# Side-chain edits in a minibinder against a STAS/SEC14 domain-containing protein

The surface our binder covers is made of two helical stretches and their neighbouring loops, on a STAS/SEC14 domain-containing protein from Alphaproteobacteria. The binder is an 81-residue minibinder. All structures and binding outcomes here are model predictions, not experimental findings.

Target sequence: MSMTFRIFPERGLVYVRYEGFADLDGTAEAFAAYAAHPDFRPGQRQLVDLSGVTGFDRDFVKLIRLQAQKAGEFGTGATQTLIVYYAPTAESREMAALIQRSWAHIPSVVTRVQETEAGTLEVLGEPERSFAELTKRPA

Starting binder: DNNLNKRRLVKVIIKHDGKTYEFEVILVQKKVLPVLLSAKLAIEGAYGTPAKDVTITKSGNSIRIKMKVAGKDIELILTIL

Modelled complex:
């Protein structure tokens, strides 16, 4: 499993991509790395690309711990955090639905699920029509 | 008042299948019950079925949800430290 991120600080955006089995311990480590990154700012919009997910960890204890950790970071600002999940496959949609439910009562986080790259970017307010266009540009 | 955020150290306990899990986290939310309700939804999502026999109790600095999901007894307890 791999989970990578790239911050676009001038856009207030981070692109996150999962590949393979979505391990919750690995996700927690990657989130800690993001939160400690010098370009991290509270309120950065999250583009979460789940298109490469082949399975995901259903350990709800790990999920609850991860979401509490994230809530501690996303709940500190006056600005809501928008998270848009790109979930074009059945597996990614199931994962996105589980994660989206875990945010349901946390008002500092707004979530959306999209099944196309163009729709995902449109919800985020970005002009590119594909992730390839977004990631071709230097950070 | 100036809507000052209060940072609260909380202990979360999850009792599931005869095992007890616990961890501490700092929350800035004014109300802590929504955190437990979000955890309940995560468990329901993991099992693919809604909880039954749900009870919510408050005692001192603790809020407890007791429930049954997919035939398993589950407790979620949040204590403000």
């Amino acid at each position: 499993m791999s989970m990578t991120f790239r911050i676009f600080p001038e856009r207030g955006l981070v692109y996150v991509r999962y590949e393979g089995f979505a391990d919750l311990d690995g996700t927690a480590e990657a989130f800690a790395a993001y939160a400690a990154h010098p370009d991290f700012r509270p309120g950065q919009r999250q583009l979460v690309d789940l298109s490469g997910v082949t399975g995901f960890d259903r350990d709800f204890v790990k999920l609850i711990r991860l979401q509490a950790q994230k809530a501690g970071e996303f709940g500190t600002g006056a600005t809501q955090t928008l998270i848009v999940y790109y979930a074009p496959t059945a597996e990614s949609r199931e994962m996105a639905a589980l994660i989206q439910r875990s945010w349901a009562h946390i008002p500092s986080v707004v979530t959306r699920v999209q099944e196309t790259e163009a729709g995902t970017l449109e919800v985020l307010g970005e002009p590119e029509r594909s992730f390839a266009e977004l990631t071709k540009r230097p950070a | 008042d100036n809507n000052l955020n209060k940072r609260r150290l909380v202990k979360v306990i999850i009792k599931h299948d005869g095992k007890t899990y616990e961890f501490e986290v700092i929350l800035v939310q004014k109300k802590v019950l929504p955190v437990l309700l979000s955890a309940k939804l995560a468990i329901e999502g993991a099992y693919g079925t809604p909880a039954k026999d749900v009870t919510i109790t408050k005692s001192g600095n603790s809020i407890r949800i007791k429930m049954k999901v997919a035939g398993k007894d589950i407790e979620l307890i949040l204590t403000i430290l």

Each step edits the parent, meaning the best binder so far, and is judged against it.

Step 1. Is the version with R7W and S38V a better binder than the parent? Prediction: no, a poorer one. Position 7 lies in the binder's first strand and position 38 in its helix. Neither version is placed reliably on the target, so contacts cannot explain the result, and we cannot blame either edit alone.

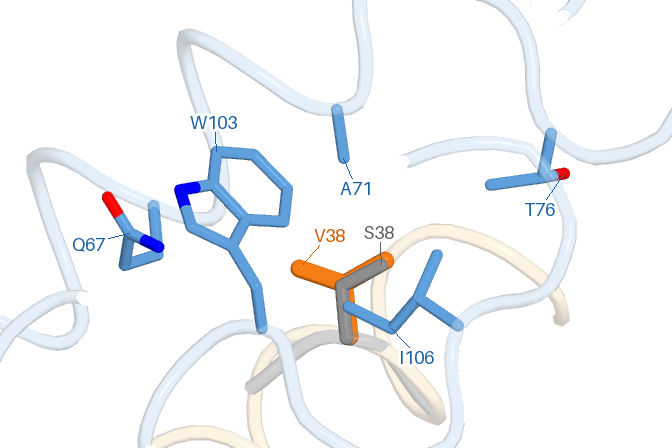
S38V near the target's Q67, W103 and I106, with the old binder laid onto the new pose, the old side chain gray, the new one orange and target residues blue. Only one of the repeated predictions is pictured each time, with dashes for its possible hydrogen bonds; some don't hold up in repeat predictions, and the text doesn't count them.

Step 2. Does S38Y raise, lower or preserve binding? Prediction: it lowers it. A small hydroxyl side chain on the helix becomes a bulky aromatic one. Crowding is conceivable, but we have no trustworthy pose in which to check.

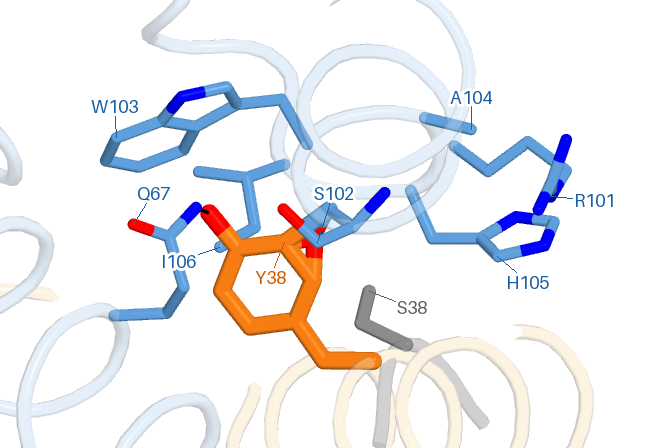
S38Y beside the target's Q67 and the stretch from R101 to I106.

Step 3. Is there any binding penalty from I14M? Prediction: yes, a penalty. Methionine is more flexible than isoleucine and generally less suited to a strand, which may matter here in the first strand. The binder's placement remains too uncertain to say more.

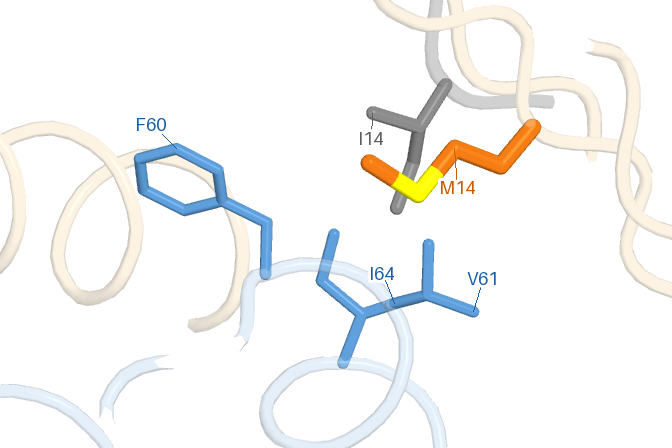
I14M with the target's F60, V61 and I64.

Step 4. What happens to affinity when F23R is introduced? Prediction: affinity falls. An aromatic ring in the second strand gives way to a positive charge, again without dependable contacts to interpret. The starting design is still the parent.

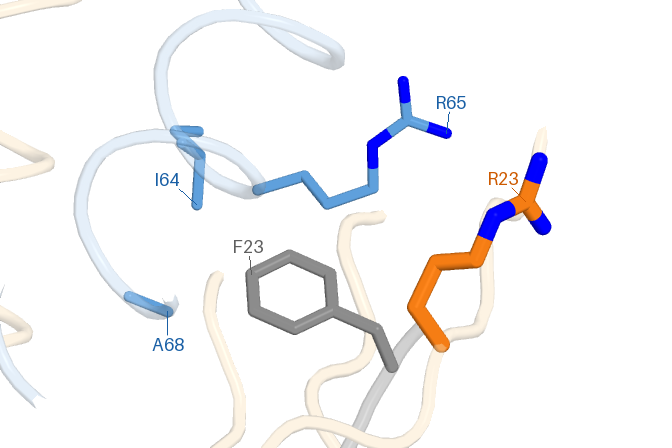
F23R with the target's I64, R65 and A68.

Step 5. How does K31I affect recognition of the target? Prediction: recognition improves greatly. The binder now takes a well-defined position, with I31 on its helix resting against the target's A71 and G75. Such small residues plausibly welcome a hydrophobic neighbour, while offering nothing to balance a lysine's charge. We carry K31I forward.

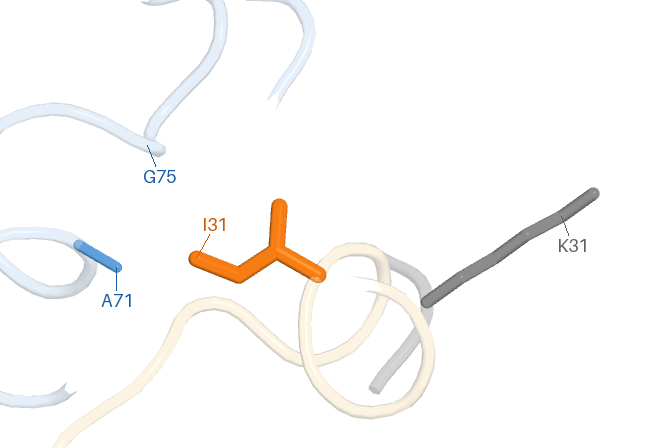
K31I with the target's A71 and G75, the old binder superimposed on the new pose.

Step 6. Does V28N make a better binder than the parent? Prediction: no, they are on par. Valine in the second strand lies against the target's T76, whereas asparagine only grazes G75 and T76. This loop contact seems to contribute little, and we keep V28.

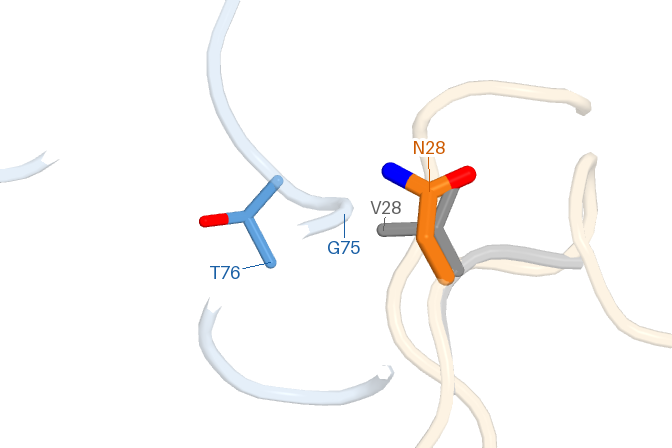
V28N beside the target's G75 and T76.

Step 7. Will Y21L strengthen binding, weaken it or leave it alone? Prediction: it weakens it. Both side chains reach from the second strand to the target's V61, but elsewhere the binder's A46 loses touch with the target's F60. A subtle shift in seating may be responsible, since the local contact does not explain the loss.

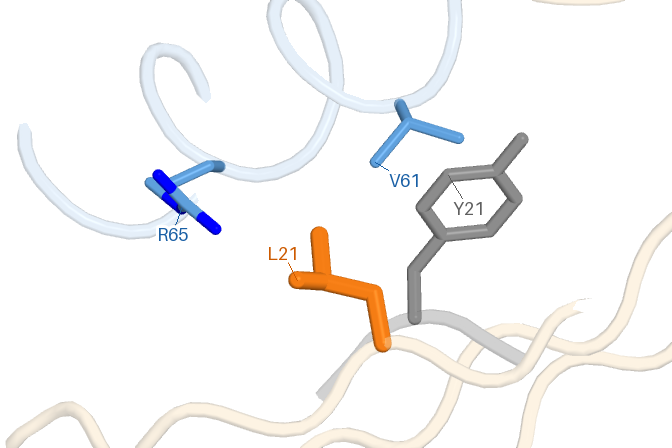
Y21L with the target's V61 and R65.

Step 8. Does A42I carry a binding penalty? Prediction: none; it is a bonus. Alanine on the helix scarcely reaches the target's L63, I64 and L98. Isoleucine nestles against F60, L63, I64, Q67 and S102. Filling this largely hydrophobic space apparently outweighs the lost packing between the binder's S38 and the target's S102. A42I joins the parent.

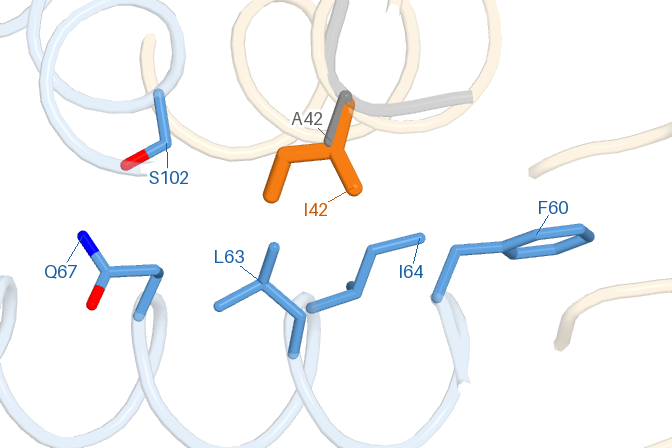
A42I among the target's F60, L63, I64, Q67 and S102.

Step 9. What becomes of affinity with L37A? Prediction: it drops. Either residue on the helix touches the target's H105, and the binder's Y47 even gains contact with the target's F60. Alanine probably covers less of the histidine ring than leucine does, so we learn that keeping a contact need not keep its value.

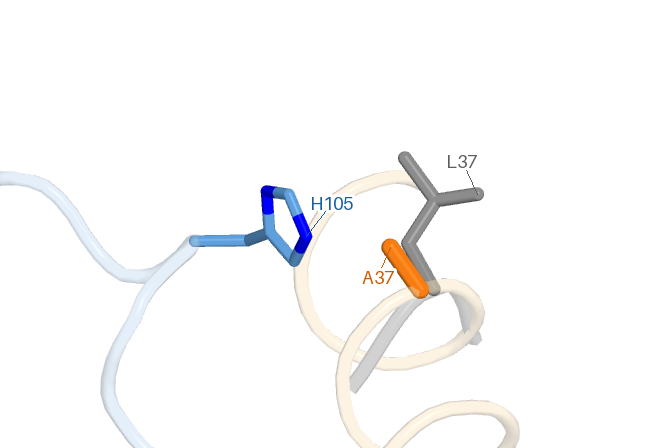
L37A next to the target's H105.

Step 10. What does Y21H do to recognition? Prediction: it looks essentially the same. Histidine, another ring with polar character, keeps tyrosine's contact with the target's V61. The binder's Y47 meets the target's F60 without evident benefit, and the parent is unchanged.

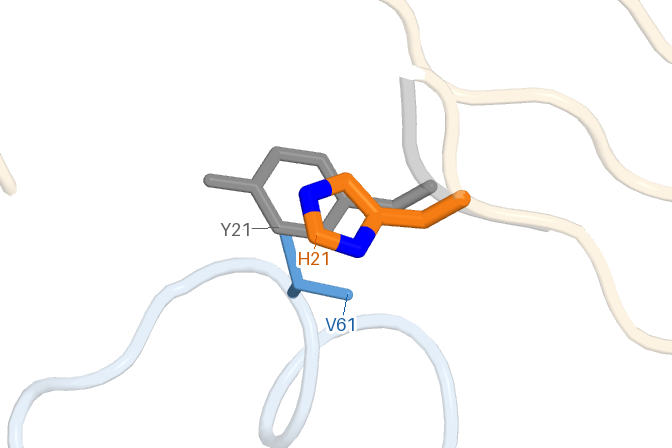
Y21H next to the target's V61.

Step 11. Would the Y21E version bind better than the parent? Prediction: no, about equally. Glutamate still touches the target's V61, while the binder's H16 and Y47 gain contacts with V61 and F60 respectively. A ring therefore seems unnecessary. Since tyrosine, histidine and glutamate all fare better than leucine, this position may be partly exposed and prefer some polarity. Y21 stays.

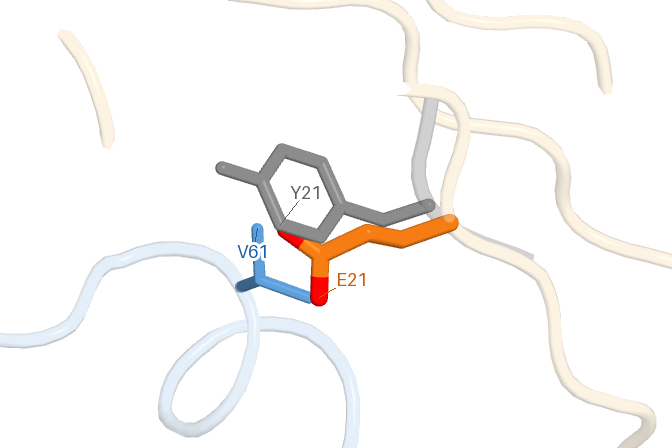
Y21E next to the target's V61.

Step 12. Do I14V and F23R together raise, lower or preserve binding? Prediction: they lower it sharply. V14 retains isoleucine's contacts with the target's V61 and I64. At position 23, phenylalanine lies against the target's I64 and R65, but arginine loses I64 and brings its positive charge close to R65. Repulsion is a likely contributor, consistent with step 4, although the shorter side chain at 14 may share the cost.

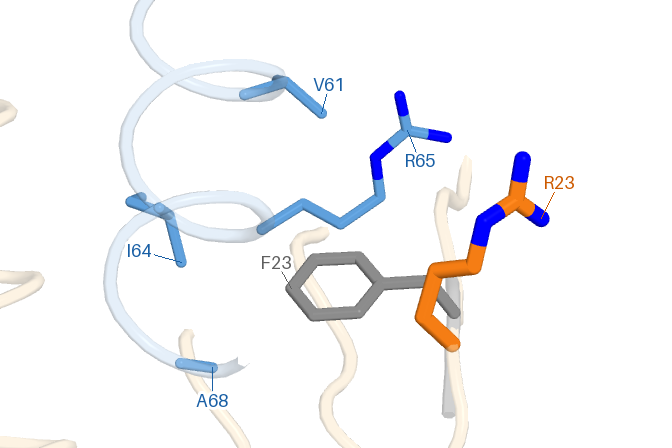
F23R with the target's V61, I64, R65 and A68.

Step 13. Any cost to binding from I42M? Prediction: yes, there is a cost. Methionine keeps the target's L63, I64, Q67 and S102 but trades F60 for R101. The binder's V35 also leaves the target's A68. New packing by the binder's S38 and a backbone hydrogen bond from its L41 do not compensate. Branched isoleucine seems to fit beside F60 in a way that neither alanine nor methionine matches.

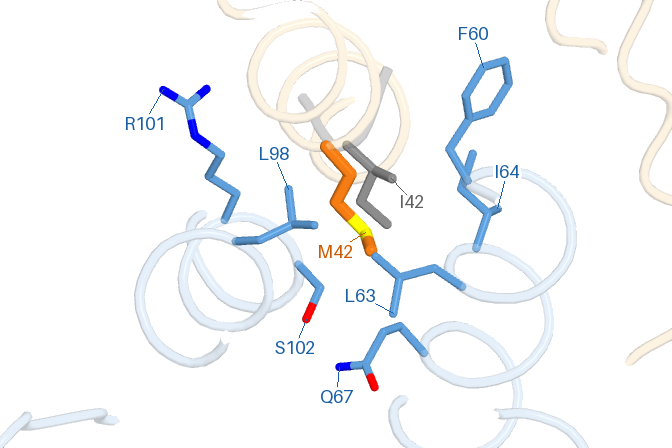
I42M among the target's F60, L63, I64, Q67, R101 and S102.

Step 14. What happens to affinity when L41E and A46V enter the helix together? Prediction: affinity rises. Leucine at 41 rests on the target's R101 and H105. Glutamate keeps both, adding a salt bridge and a backbone hydrogen bond with R101 and a hydrogen bond to H105. Valine at 46 offers the target's F60 more hydrophobic surface than alanine does. The binder's Y47 and I74 also reach F60, and its L76 meets the target's I64. Charge pairing and fuller packing could both help, but we cannot divide the credit. Both edits go forward.

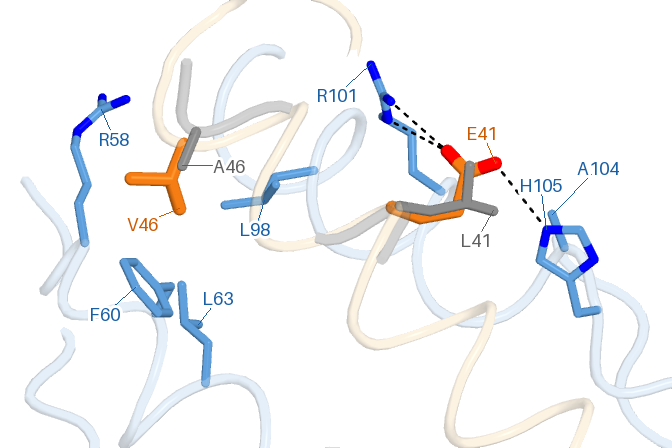
L41E and A46V with target residues including F60, L63, R101 and H105.

Step 15. How well does the binder recognise the target after V46E? Prediction: recognition suffers. Glutamate still touches the target's F60, but a carboxylate is probably a poorer partner than valine for that nonpolar ring. The binder's F23, L27 and E41 also lose packing against the target's A68, A71 and R101 respectively. We keep V46.

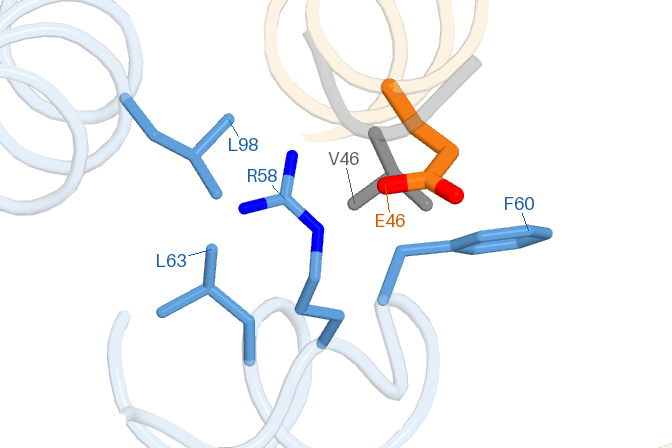
V46E with the target's R58, F60, L63 and L98.

Step 16. Is the F23Q version a better binder than the parent? Prediction: no, the two are comparable. Phenylalanine spans the target's I64, R65 and A68, whereas glutamine touches only R65 and hydrogen-bonds to its backbone. Elsewhere, the binder's V46 gains the target's L98 and its V35 loses A68. The hydrogen bond may offset the lost packing, which suggests that arginine's difficulty here is more its charge than the missing ring. F23 stays.

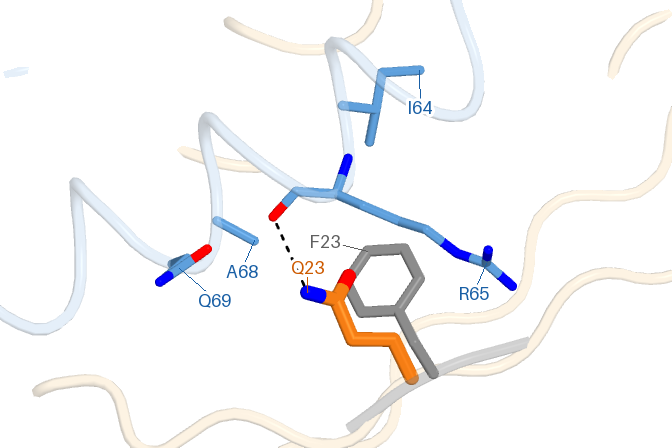
F23Q with the target's I64, R65, A68 and Q69.

The best design overall comes from step 14 and carries K31I, L41E, A42I and A46V. It is predicted to bind far better than the start, with a confidently modelled interface.

Final binder: DNNLNKRRLVKVIIKHDGKTYEFEVILVQKIVLPVLLSAKEIIEGVYGTPAKDVTITKSGNSIRIKMKVAGKDIELILTIL

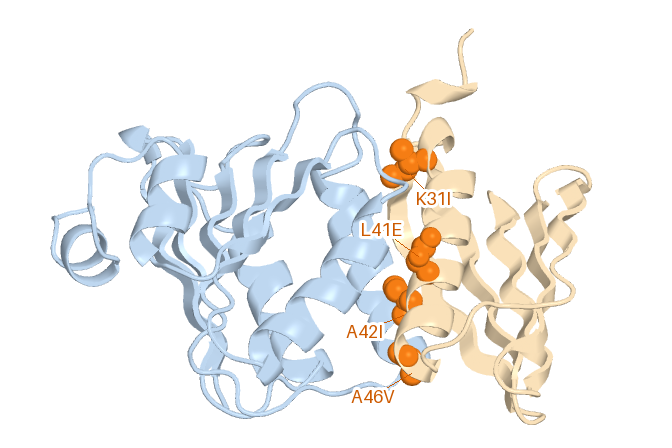
The whole final complex, with the target pale blue, the binder pale orange and the side chains changed by K31I, L41E, A42I and A46V as orange spheres.

So what does this target want from a binder? The predictions favor hydrophobic cover over its F60, L63 and I64, centred on the binder's I42 and supported by I43, V46 and Y47. They also favor isoleucine at binder position 31, against the target's A71 and G75, and leucine over alanine at 37, against H105. From the strands, the binder's I14 covers the target's V61 and I64. The target's R101 finds acidic partners in the binder's E41 and E44, though E41 is only assessed together with V46.

There is latitude at binder position 21 for tyrosine, histidine or glutamate, at 23 for phenylalanine or glutamine, and at 28 for valine or asparagine. The predictions disfavor arginine at 23 beside the target's R65, glutamate at 46 against its F60, lysine at 31, leucine at 21, and alanine or methionine at 42.